# Side-chain changes in a minibinder against aminoglycoside N(3)-acetyltransferase

The target was a bacterial aminoglycoside N(3)-acetyltransferase, and the binder a 67-residue miniprotein. All structures and binding effects described here were computed, not measured in a laboratory.

Target sequence: MLSHSLLKNHAGILLVGDYTSLTWLHEVVHDVNERSPIVKDKEGSFLGLAYDVRKAYERQREVIQPPKHIEEIGVRYGVQILWPVLMLQQRLLRQSLAFLNHTAKTQTIAYALEAVIEDALREDFGAQAGHIIDLWQRLDPAQPEVFEMIDSRGAIFSSWTKAQRKAGFAQLLSSFDPMYDRLYDIRLKNGEKNLISPGEFAAWENAEWPDPRW

Starting binder: MKFEPEAQPEYEELRPIFRALVAALKAPKEEFEKTGSKEALALIIVLKALKREVRRGLRRIRFLHRV

The binder's first helix lay against target residues N206 to E208. Its second helix presented arginines to the target's acidic E43, E148, D151 and D211, and F63 to the target's W209. Both chain ends also made contact. Each mutant was compared with its parent, the best design up to that point.

## F32Y

Binder F32, in the first helix, had no stable contact with the target. Tyrosine left computed binding about level and was not kept. Its added hydroxyl found no target partner.

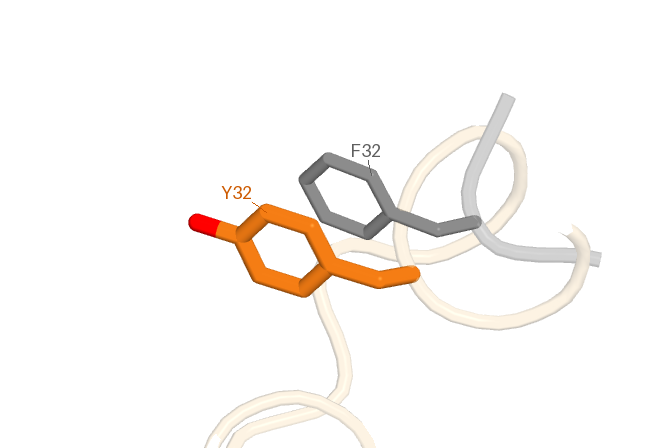
F32Y, with the old side chain gray and the new one orange; target residues, blue in close-ups, are too distant to appear. In every panel, a dashed line is a polar contact in that particular model; the discussion ignores those that don't recur across predictions.

## R55K

In the second helix, binder R55 rested on target D151 and E205 and hydrogen-bonded to the backbone of D151, W204, E205 and A207. Lysine was predicted to be harmless but no better, so arginine stayed. The lysine preserved most of those backbone bonds and formed a salt bridge with D151, suggesting that either long, positive side chain could serve.

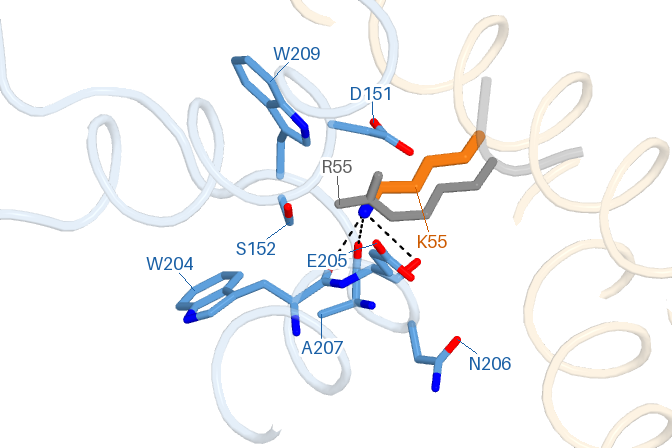
R55K among target D151, S152, W204 to A207 and W209.

## R62Y

Binder R62, farther along that helix, lay against target W209, bonded to its backbone and paired with D211. The tyrosine mutant ranked better and became the parent.

Y62 packed against target S158, W209 and P212, with hydrogen bonds to S158 and the P210 backbone. An aromatic ring may suit this tryptophan and proline surface better than a flexible charge. The binder also shifted, bringing its R55 and L58 onto W209, so the gain may not have been purely local.

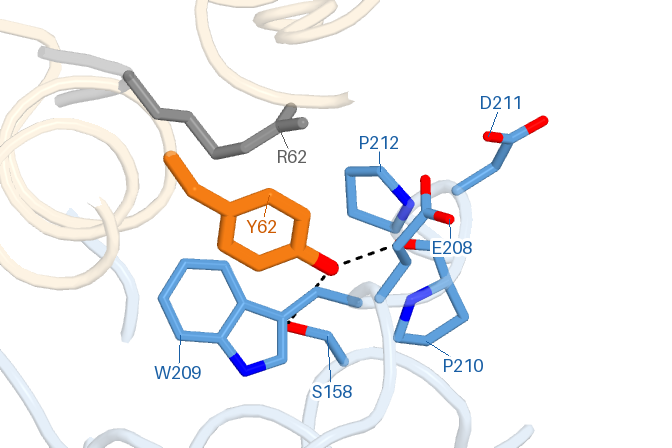
R62Y beside target S158 and E208 to P212.

## L21Y

Binder L21, in the first helix, made no lasting target contact. With tyrosine, computed binding went up, and the change was carried forward alongside R62Y.

Y21 did not engage the target either, but the pose moved. Binder R59 gained a salt bridge with target D41 and binder R15 settled against E208, while binder K51 lost its bridge to E205. The larger ring may have acted indirectly, by altering how the helices sat.

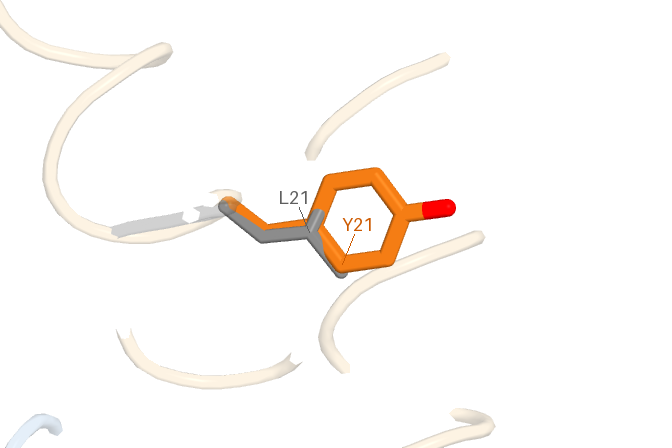
L21Y, with the old binder overlaid on the new pose and no target residue near enough to draw.

## E30A

Binder E30 was another first-helix residue without a steady target partner. Alanine ranked about even with the parent and was set aside. It made no contact either, so the charge here seemed to matter little.

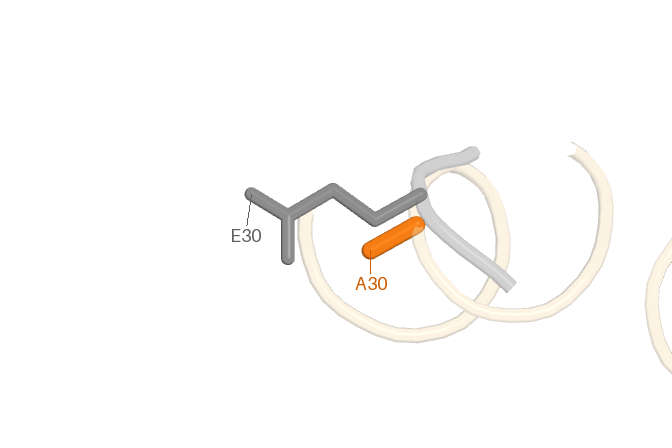
E30A, with no target residue within drawing range.

## R55Y

In this parent, binder R55 packed and paired with target D151 and bonded to the E205 and A207 backbone. The tyrosine mutant scored below the parent and was dropped. Its ring still touched D151 and the A207 bond survived, but the salt bridge and E205 bond disappeared. Since lysine had been tolerated, the missing positive charge was a likely cause.

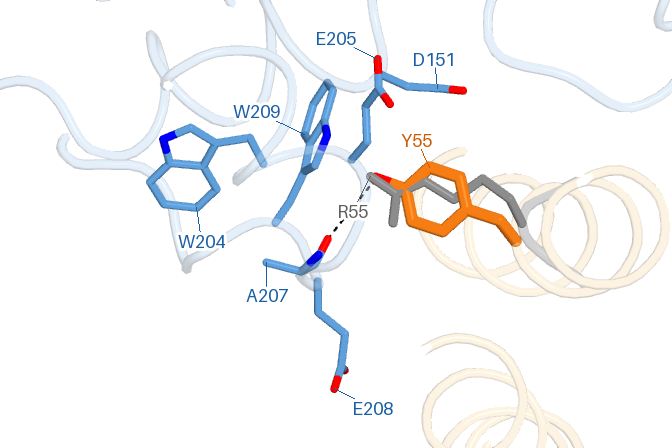
R55Y among target D151, W204, E205 and A207 to W209.

## F32Y, revisited

Binder F32 still lacked a target contact when tyrosine was tried in the current parent. Again the change was predicted to be neutral and was not adopted. Y32 remained outside the interface.

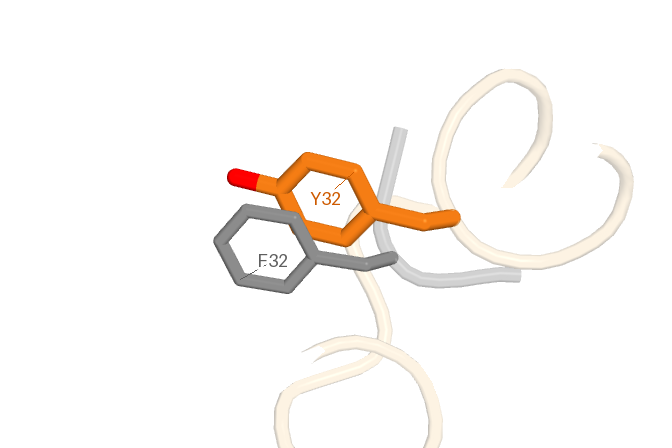
F32Y, with no target residue close enough to show.

## E4D

Binder E4, in the N-terminal loop, formed a salt bridge with target K55. Aspartate was expected to hurt badly, and glutamate stayed.

D4 contacted target Y51 and paired with R61 instead. The binder moved, its E6 took over the bridge to K55, and its R59 parted from target D41. Aspartate is one carbon shorter, so it may have lacked the reach to hold the parent's arrangement.

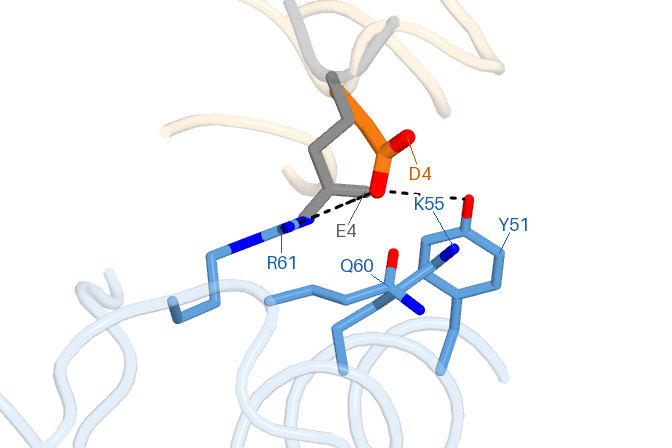
E4D near target Y51, K55, Q60 and R61, with the old binder overlaid on the new pose.

## P9K

Binder P9, early in the first helix, had no persistent target contact. Computed binding hardly moved with lysine, and the parent stood. K9 found no partner, although binder R55 gained a bond to the target's D151 backbone.

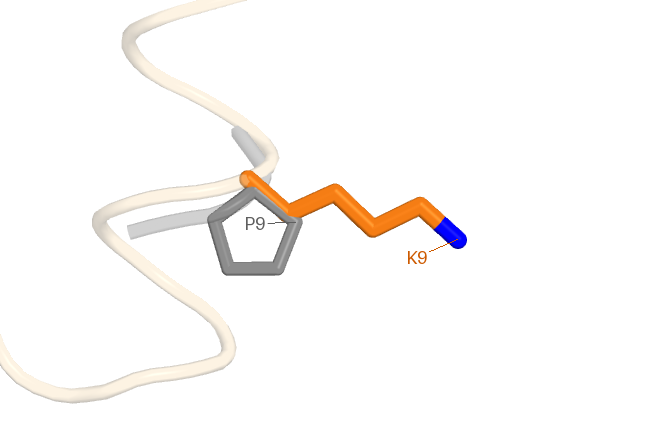
P9K, with no target residue near enough to draw.

## F3Y

Binder F3, in the N-terminal loop, did not steadily touch the target. Tyrosine ranked much the same and was not retained. It too made no contact. Binder M1 left target D211 and binder R19 lost its bridge to E208, apparently at little cost.

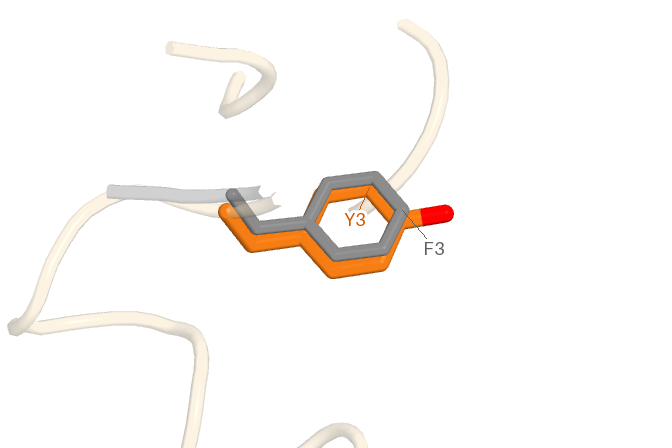
F3Y, with no target residue in range.

## V22T

Binder V22, in the first helix, packed against target N206. The threonine mutant ranked far worse and was discarded.

T22 still touched N206, but the pose shifted, breaking the binder's R59 bridge to target D41 and its L64 contact with E43. Threonine resembles valine in shape but replaces a methyl with a hydroxyl, which may have disturbed nonpolar packing here.

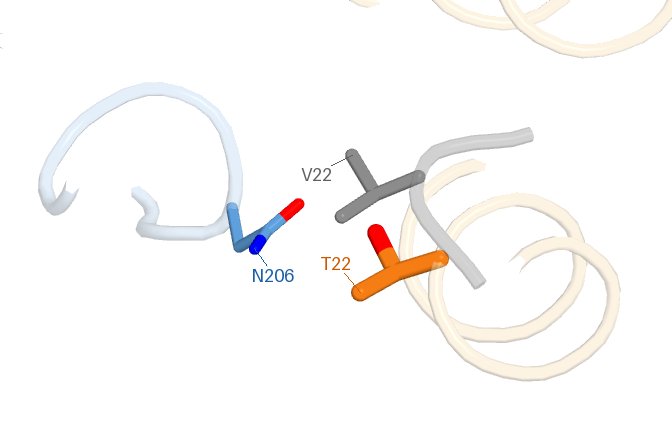
V22T beside target N206.

## H65D

Binder H65, in the C-terminal loop, only grazed target Y51 and K55. With aspartate, computed binding fell sharply, so histidine remained.

D65 had no stable target contact, and in the altered pose binder R59 lost target D41. A new negative charge may have unsettled the tail, but such light original contacts did not explain so large a drop.

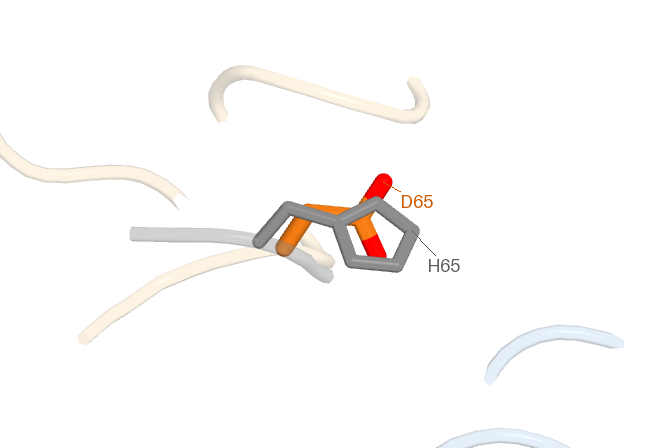
H65D, with the old binder overlaid on the new pose and no target residue close enough to draw.

## M1F

Binder M1 lay against target D211. Phenylalanine was predicted to be very harmful and was rejected.

The ring packed on target P212 and W214 instead, while the binder lost its R15 packing on E208, R55 packing on D151 and R59 bridge to D41. F3Y had removed the D211 contact without penalty, so the cost more likely came from these wider rearrangements.

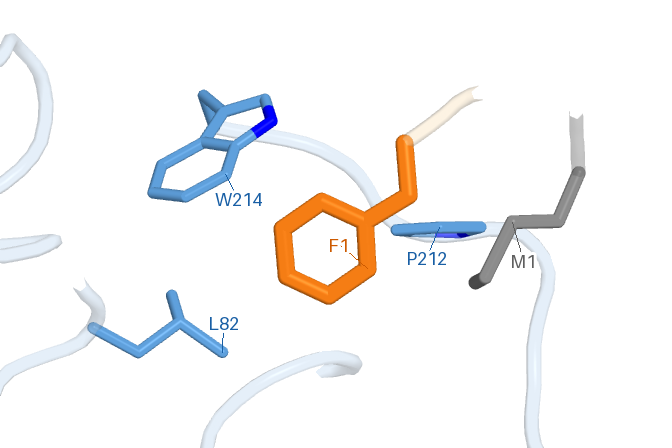
M1F near target L82, P212 and W214, with the old binder overlaid on the new pose.

## E4R

Arginine was placed at binder position 4, where glutamate paired with target K55. This mutant scored below the parent and was not kept.

The bridge vanished, R4 sat near the like-charged target R54, and binder L64 and R66 lost their backbone bonds to K55. Repulsion probably contributed, although the larger drop with aspartate suggested that length mattered as well as charge.

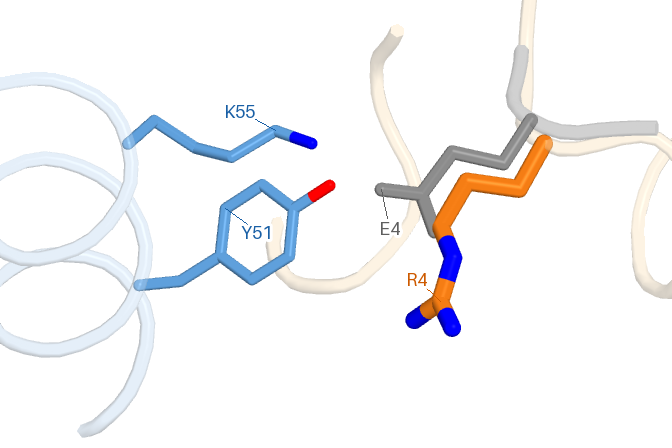
E4R near target Y51 and K55.

## F18R

Binder F18, in the first helix, rested on target N206. Arginine left predicted binding essentially unchanged, and phenylalanine stayed. R18 only brushed target N206 to E208, while binder R55 exchanged its backbone bonds for a salt bridge with E205. The ring therefore appeared replaceable.

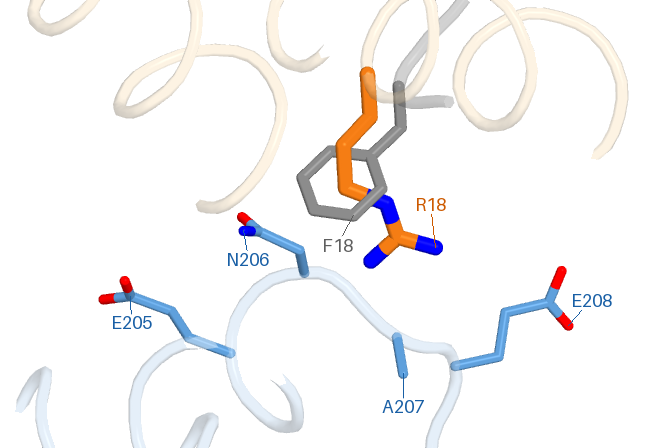
F18R beside target E205 to E208.

## The final design

The best design was R62Y/L21Y. It ranked far above the starting binder, and its interface was predicted with confidence.

Final binder: MKFEPEAQPEYEELRPIFRAYVAALKAPKEEFEKTGSKEALALIIVLKALKREVRRGLRRIYFLHRV

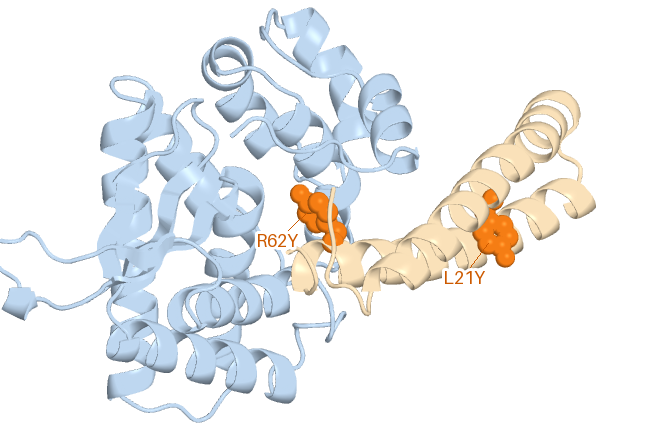
The final complex, with the target pale blue, the binder pale orange and the changed side chains as orange spheres.

## What this target wants from a binder

The predictions favored a positively charged second helix facing the target's acids. Binder position 55 suited arginine or lysine beside D151, while R59 bridged D41 and D151. Every steep decline included loss of the D41 bridge, although R59 itself was never varied.

Beside these charges, the models favored tyrosine at binder position 62, against target W209. Binder F63 also packed on W209, and L64 on L47 and Y51. In the first helix, R15 and R19 paired with target E208, valine was preferred at 22 against N206, and tyrosine at 21 helped without a direct contact. At binder position 4, glutamate was the best partner tried for target K55.

The predictions argued against tyrosine at binder position 55, aspartate or arginine at 4, threonine at 22, aspartate at 65 and phenylalanine at 1. Positions 3, 9, 18, 30 and 32 tolerated the changes tried, with no predicted gain.